# Mutating a minibinder against a general stress protein 17M-like domain

The starting design is an 85-residue minibinder that rests its third and fourth helices on a mostly helical surface of a general stress protein 17M-like domain-containing protein from Bacillaceae.

Target sequence: MALQNHPFISADAFVMNKSDVITAVKAYLKHEGYETGSAGEIEGVDLTAANEYHTLFIAAQGNISELEDDLASGNKDDFCKQFVDLLSSHEKNPAKTLVLANPDTPLNRKKTEKIKQALDDLRIVRFWVKEDGSIEWD

Starting binder: SEEEFEKYVKKMSPEDQAEVRKLLAEYEKELAKLSPERQEKAQKKIDEGMELLFEHLAERKIKLGGKTFIIVIKVIFILGLEDDN

A model of the two together, with the target as the first chain:
Amino acid sequence: MALQNHPFISADAFVMNKSDVITAVKAYLKHEGYETGSAGEIEGVDLTAANEYHTLFIAAQGNISELEDDLASGNKDDFCKQFVDLLSSHEKNPAKTLVLANPDTPLNRKKTEKIKQALDDLRIVRFWVKEDGSIEWD
Amino acid sequence: SEEEFEKYVKKMSPEDQAEVRKLLAEYEKELAKLSPERQEKAQKKIDEGMELLFEHLAERKIKLGGKTFIIVIKVIFILGLEDDN
Repeated sequence: MALQNHPFISADAFVMNKSDVITAVKAYLKHEGYETGSAGEIEGVDLTAANEYHTLFIAAQGNISELEDDLASGNKDDFCKQFVDLLSSHEKNPAKTLVLANPDTPLNRKKTEKIKQALDDLRIVRFWVKEDGSIEWD
Repeated sequence: SEEEFEKYVKKMSPEDQAEVRKLLAEYEKELAKLSPERQEKAQKKIDEGMELLFEHLAERKIKLGGKTFIIVIKVIFILGLEDDN
């Protein structure tokens, strides 16, 4: 008998949509003394945060999409597009710190470990959002 | 497409072009370690990633610096070579 939790093999241990990830990161950064702001027109950035010393550009990904009517654009390949946009925005504003925020799941950890050196070369900080909303980073 | 890739690379500095050739050689070496079926799967994933990349660059009129472009390509190769297990 196969374990009929086949969705768990293709899905992570818990799920968050993009909005949930943003909410958790915003709460964490406010607690850490940052003033959070909207991304406005900054491509690839979902959330900005700043204190007296640092400005963060945060790109967030969920591991489940919200239900939407968008055709092919609801595809999970949005990471590649957002990543390119984030890097383009950074080239325009190189003094900003880039952050990738993802649900802290085994699948996301495995994916990120494979590209860890590329992220380190770009000085991209990783925020890991736990099921309870707490954040571990780098 | 390969035509779009070559056009992009030709505009890069000679030093960055050499780095791209080195990256392609490393990719070919890693690909050769896989079974023929795994090679085809990896090549398909990389082709799809490259197509998405160039489609997006053209749509947004983005021009990445050479070092950044090389890192993006490296990420596409790494993710394409990864076993889904």

On the binder's helix 3, Leu52 lies against target Asp77. Binder His56 covers target Lys81, Val84 and Asp85, hydrogen-bonding to the last, and binder Arg60 forms salt bridges with target Glu43 and Asp85. In the following loop, Leu64 touches target Ser88 and the Gly65 backbone hydrogen-bonds to target Glu91. Helix 4 presents Thr68, Ile71, Val75, Ile78 and Leu79 to a largely nonpolar patch that includes target Leu87, Ile115, Ala118 and Leu122.

Each mutant is built on the running best and compared with it. The structures and binding effects, however plausible, are all computed and not measured.

## H56L/G65S

For H56L/G65S, the predicted result is a large loss of binding relative to the starting design. Leucine at binder position 56 still meets target Val84 and Asp85, but it leaves Lys81 and cannot make histidine's hydrogen bond. Binder Ser65 only grazes target Glu91, and the backbone hydrogen bond there disappears. Losing these polar links could explain the result, though their shares cannot be separated.

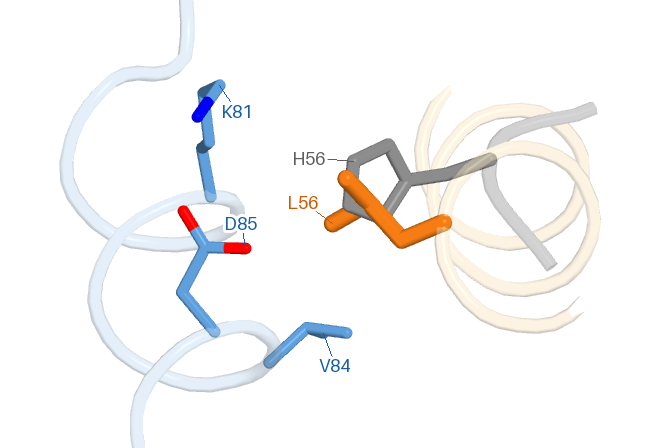
H56L beside target Lys81, Val84 and Asp85, with the old side chain gray, the new one orange and target residues blue. Dashes in these pictures mark polar contacts in a single prediction; the discussion ignores those that don't recur across predictions.

## E48K/L52Y

The computed verdict on E48K/L52Y is a badly impaired binder. Binder Tyr52 trades leucine's contact with target Asp77 for Lys81, Val84 and a hydrogen bond to Asp85, while binder Lys48 hardly reaches Asp77. The binder shifts, and its His56 loses packing against target Lys81 and Asp85. The tyrosine's contacts look reasonable, so the size of the loss is not readily explained.

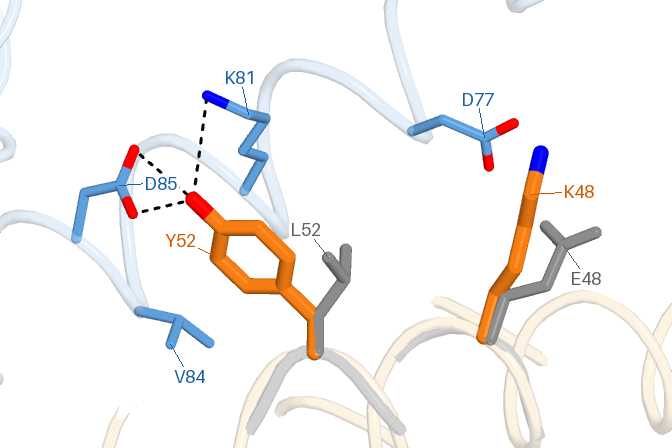
E48K and L52Y near target Asp77, Lys81, Val84 and Asp85, with the old binder overlaid on the new pose.

## H56W/I62L

With H56W/I62L, predicted binding drops sharply. The complex cannot be modelled reliably, so there are no new contacts to read. Tryptophan may be too bulky for the binder's His56 site, but the replacement of loop residue Ile62, previously at the fringe of the interface, could also contribute.

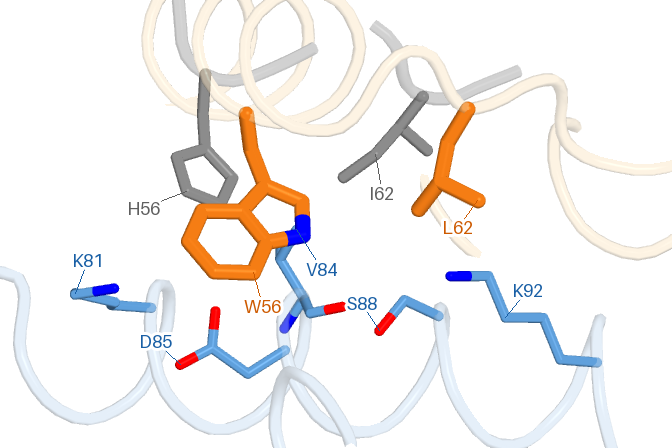
H56W and I62L with target Lys81, Val84, Asp85, Ser88 and Lys92.

## T68S/I71M

T68S/I71M comes out as a loss in predicted binding. On helix 4, Ser68 keeps threonine's contact with target Leu87 and its hydrogen bond to Glu91. Binder Met71 retains target Ala118 and Leu122 and adds Phe83. The contacts do not explain the decline, although swapping two β-branched side chains for more flexible ones may carry a cost.

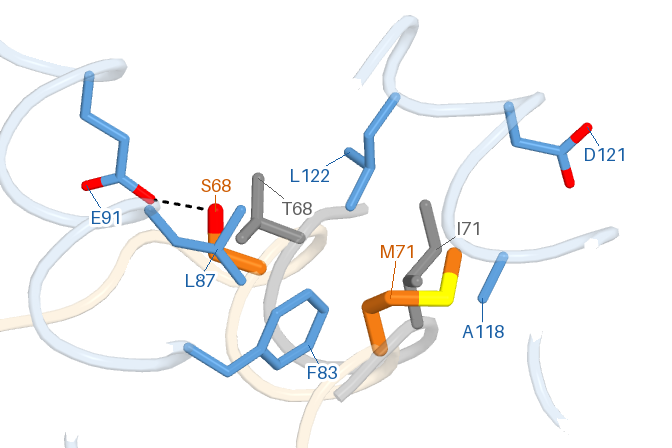
T68S and I71M among target Phe83, Leu87, Glu91, Ala118, Asp121 and Leu122.

## L64S/I78L

L64S/I78L is judged a weaker binder in the prediction. The small, polar Ser64 gives up leucine's contact with target Ser88, and binder Leu78 keeps target Ile115 but loses Lys114. The binder also moves, breaking the salt bridge from its Arg60 to target Glu43, which binder Lys61 takes over. Reduced packing at both mutated sites is a plausible cause.

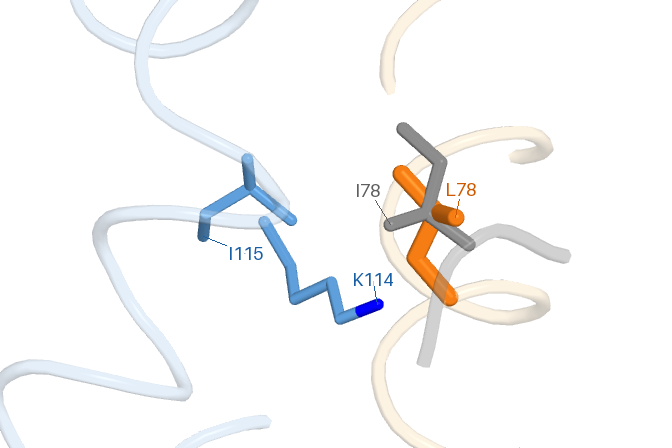
I78L next to target Lys114 and Ile115.

## L64F/L79Y

The expected change in binding for L64F/L79Y is a steep decrease. Binder Phe64 moves from target Ser88 to Leu87 and Glu91. Binder Tyr79 keeps target Ile115, adds Phe79 and Lys111, and hydrogen-bonds to the Lys111 backbone. Nothing in these added contacts accounts for the loss, which is a reason not to judge a mutation by how much it touches.

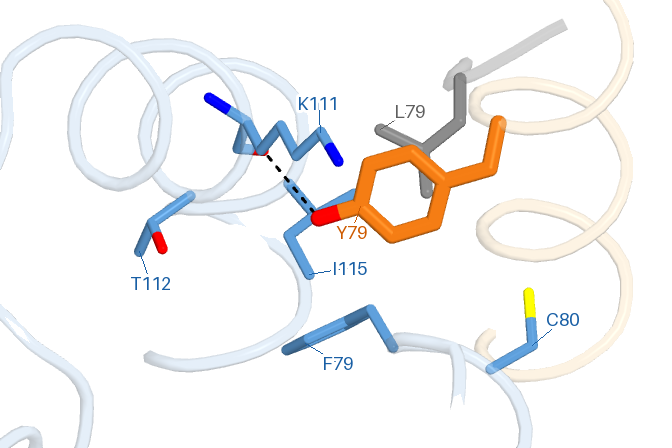
L79Y with target Phe79, Cys80, Lys111, Thr112 and Ile115.

## L52Y/G65S

For L52Y/G65S, the prediction is a gain over the running best. Binder Tyr52 again leaves target Asp77 to lie across Lys81 and Val84 and hydrogen-bond to Asp85, while binder Ser65 lets go of target Glu91. In the shifted pose, binder His56 exchanges its bond to target Asp85 for one to the Val84 backbone, and binder Ile62 and Leu64 settle against target Glu91.

Tyrosine seems suited here, with a ring to cover nonpolar atoms and a hydroxyl for the carboxylate. Yet each mutation has already appeared in a losing pair, so context evidently matters and neither earns sole credit. Both carry forward.

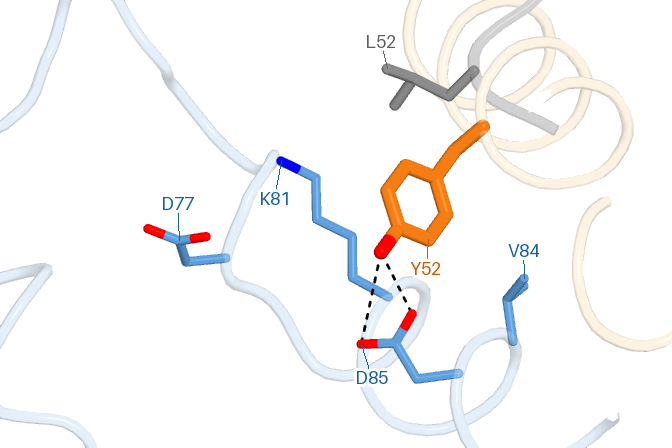
L52Y beside target Asp77, Lys81, Val84 and Asp85.

## G49F/H56Y

The modelled verdict on G49F/H56Y is a much poorer binder. On helix 3, Phe49 packs against target Cys80, which glycine scarcely reached. Binder Tyr56 hydrogen-bonds to target Glu43 but forfeits histidine's bonds to Ser88 and the Val84 backbone. A compact ring with two polar nitrogens probably fits this spot better, although the added bulk at position 49 may hurt too.

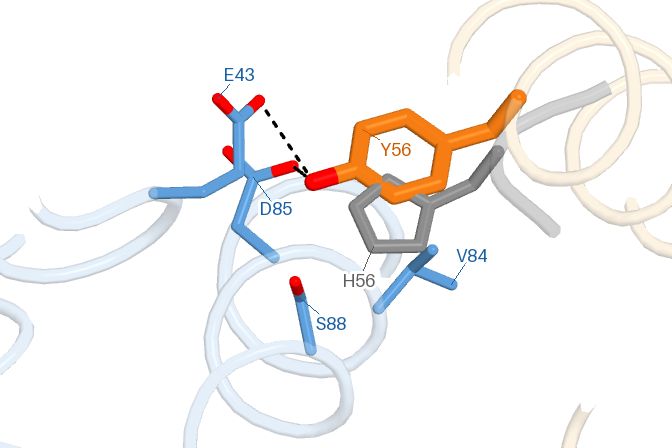
H56Y among target Glu43, Val84, Asp85 and Ser88.

## L53Y/L64P

Computed binding falls heavily with L53Y/L64P. Binder Tyr53 makes firmer contact with target Val84 than leucine did, but binder Pro64 nearly loses target Glu91. Binder His56 also loses its bond to the target's Val84 backbone and its packing on Asp85. Crowding from the tyrosine or a loop stiffened by proline could be responsible.

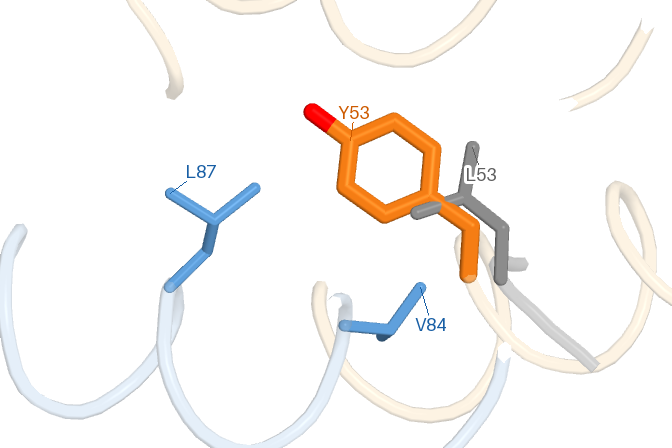
L53Y near target Val84 and Leu87.

## K45R/Y52L

K45R/Y52L gives a large predicted loss against the running best. Binder position 45 makes no lasting target contact as either lysine or arginine. The restored Leu52 touches only target Lys81, giving up Val84 and the hydrogen bond to Asp85. The pose changes, and binder His56 switches from the target's Val84 backbone back to Asp85. Removing the tyrosine is the likelier cause, though it is not tested alone.

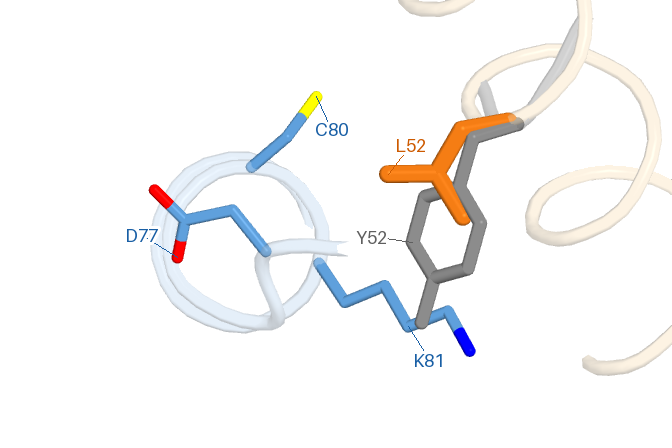
Y52L with target Asp77, Cys80 and Lys81, the old binder superposed on the new pose.

## L64F/E82R

L64F/E82R rates as a strongly impaired binder in the model. Binder Phe64 adds target Leu87 to its Glu91 contact, but binder Val72 loses Leu87 and His56 loses its bond to the target's Val84 backbone. Binder Arg82 lies against target Lys114, which glutamate only brushed. That brings like charges together, and repulsion may compound any disturbance from the larger loop residue.

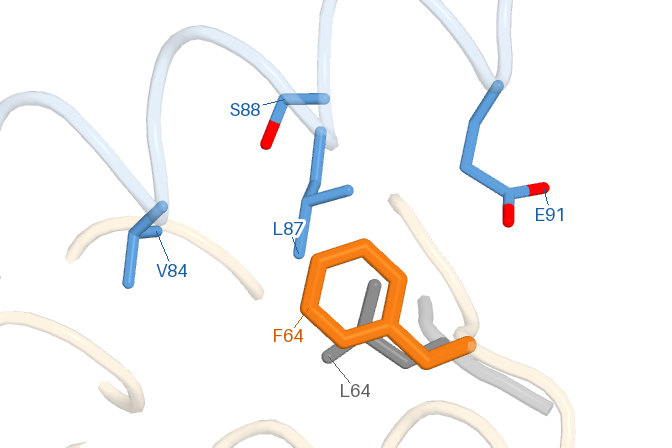
L64F beside target Val84, Leu87, Ser88 and Glu91.

## E59K/I78T

With E59K/I78T, predicted binding increases. Binder Thr78 keeps isoleucine's contacts with target Lys114 and Ile115, and binder His56 gains one with target Glu43. Binder position 59, on helix 3, has no consistent target contact before or after.

The contacts say little about why this works. Lysine may offer a better long-range charge match to target Glu43 and Asp85, or threonine may suit a partly polar edge. Both mutations join the running best.

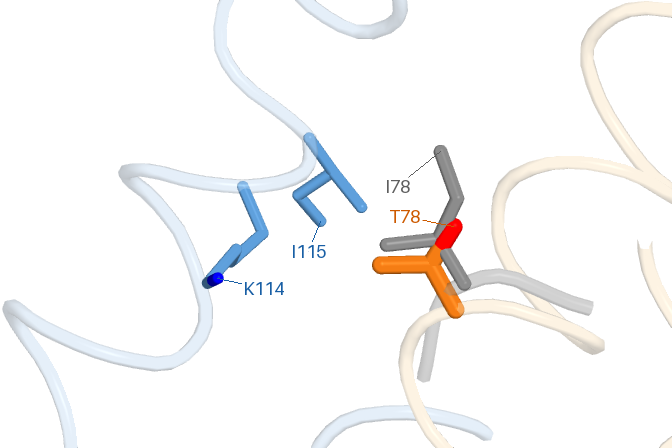
I78T against target Lys114 and Ile115.

## E48R/I62E

The computed result for E48R/I62E is a major loss of binding. Binder Arg48 replaces a like-charge approach to target Asp77 with a salt bridge, and binder Glu62 forms another with target Lys92. However, isoleucine's packing on target Ser88 and Glu91 is gone, as is the bond from binder His56 to the target's Val84 backbone. Exposed salt bridges compete with water and may not repay those losses.

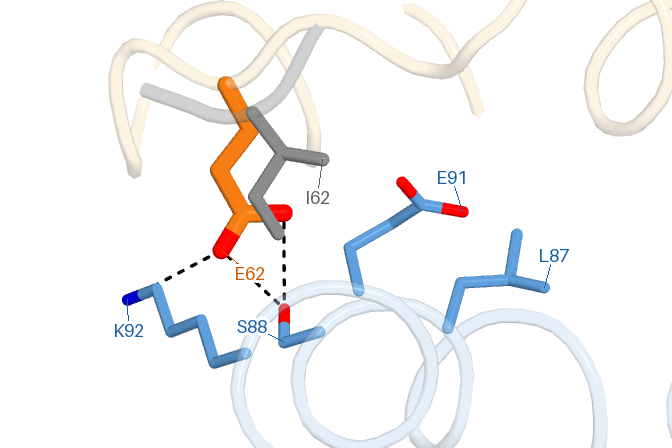
I62E with target Leu87, Ser88, Glu91 and Lys92.

## T78W/D84I

The predicted verdict on T78W/D84I is a roughly equivalent binder. Binder Trp78 meets target Lys114 and Ile115, just as threonine did. In the binder's tail, Ile84 loses aspartate's faint contact with target Leu107. Position 78 appears to have room for a big side chain without clearly benefiting from it, and the running best stays unchanged.

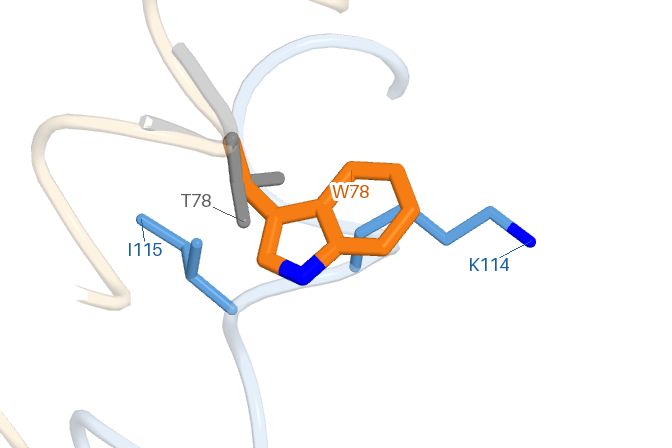
T78W alongside target Lys114 and Ile115.

## H56L/R60P

Modelled binding declines steeply for H56L/R60P. Binder Leu56 touches target Val84 and Ser88 but makes neither of histidine's hydrogen bonds. Binder Pro60 loses arginine's salt bridge to target Glu43 and may distort helix 3. Binder Lys59 picks up that salt bridge, apparently without making up for the damage.

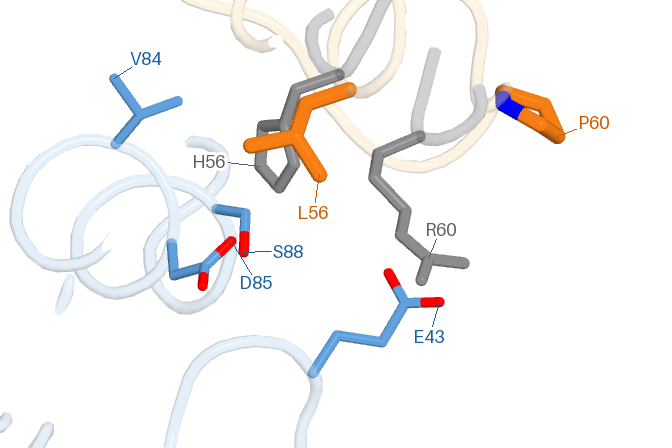
H56L and R60P near target Glu43, Val84, Asp85 and Ser88.

## Y52L/E82M

For Y52L/E82M, the prediction is a large loss relative to the running best. Binder Leu52 keeps target Lys81 and Val84 but cannot hydrogen-bond to Asp85. Binder Met82 lies against target Lys110 and Lys111, giving up the salt bridge that glutamate makes with Lys114 in the running best. Binder His56 again loses its bond to the target's Val84 backbone. Stripping polar partners from two charged sites probably contributes.

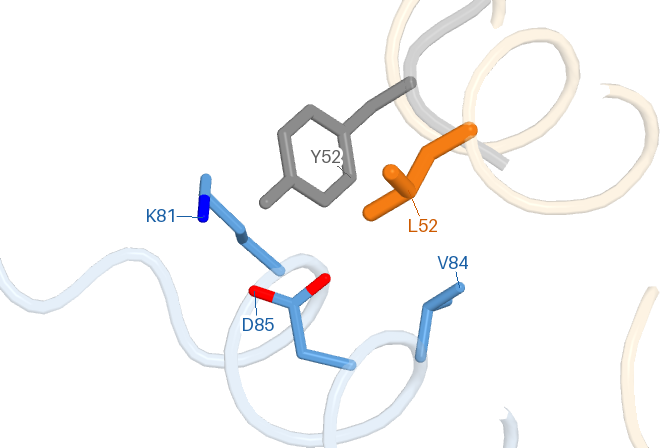
Y52L beside target Lys81, Val84 and Asp85.

## What this target wants from a binder

The best design overall is L52Y/E59K/G65S/I78T. It is predicted to bind far better than the starting design, and its interface is modelled with confidence.

Final binder: SEEEFEKYVKKMSPEDQAEVRKLLAEYEKELAKLSPERQEKAQKKIDEGMEYLFEHLAKRKIKLSGKTFIIVIKVIFTLGLEDDN

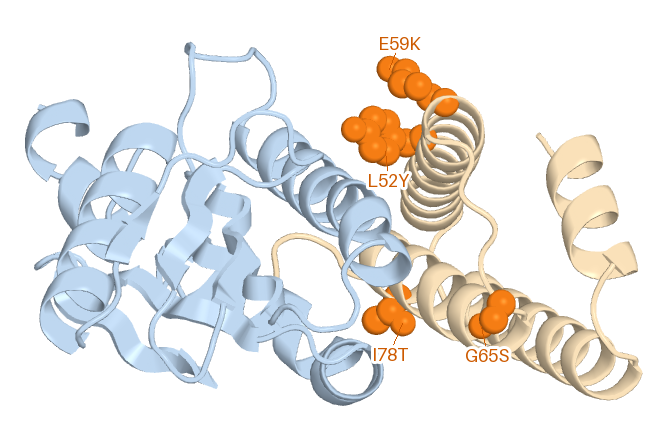
The whole final complex, with the target pale blue, the binder pale orange and side chains that differ from the start as orange spheres.

The predictions favor a polar cluster on the binder's helix 3: Tyr52 bonding to target Asp85, His56 to target Ser88 and the Val84 backbone, and Arg60 pairing with target Glu43. Every mutant that replaces His56, or removes Tyr52 once it is installed, fares much worse, though always alongside a second mutation.

In the loop, they favor keeping aliphatic Ile62 and Leu64 against the target's Ser88 and Glu91 region. On helix 4, Ile71, Val72, Val75 and Leu79 supply medium-sized nonpolar side chains for target Phe79, Cys80, Phe83, Leu87, Ile115, Ala118 and Leu122. Binder position 78 accommodates threonine or tryptophan, while an acidic residue at 82 complements target Lys114.

The predictions argue against proline at binder positions 60 or 64, extra aromatic bulk at 49, 53, 56, 64 or 79, and trading loop packing for exposed salt bridges. Since all mutations come in pairs, these cautions are inferences about the individual positions.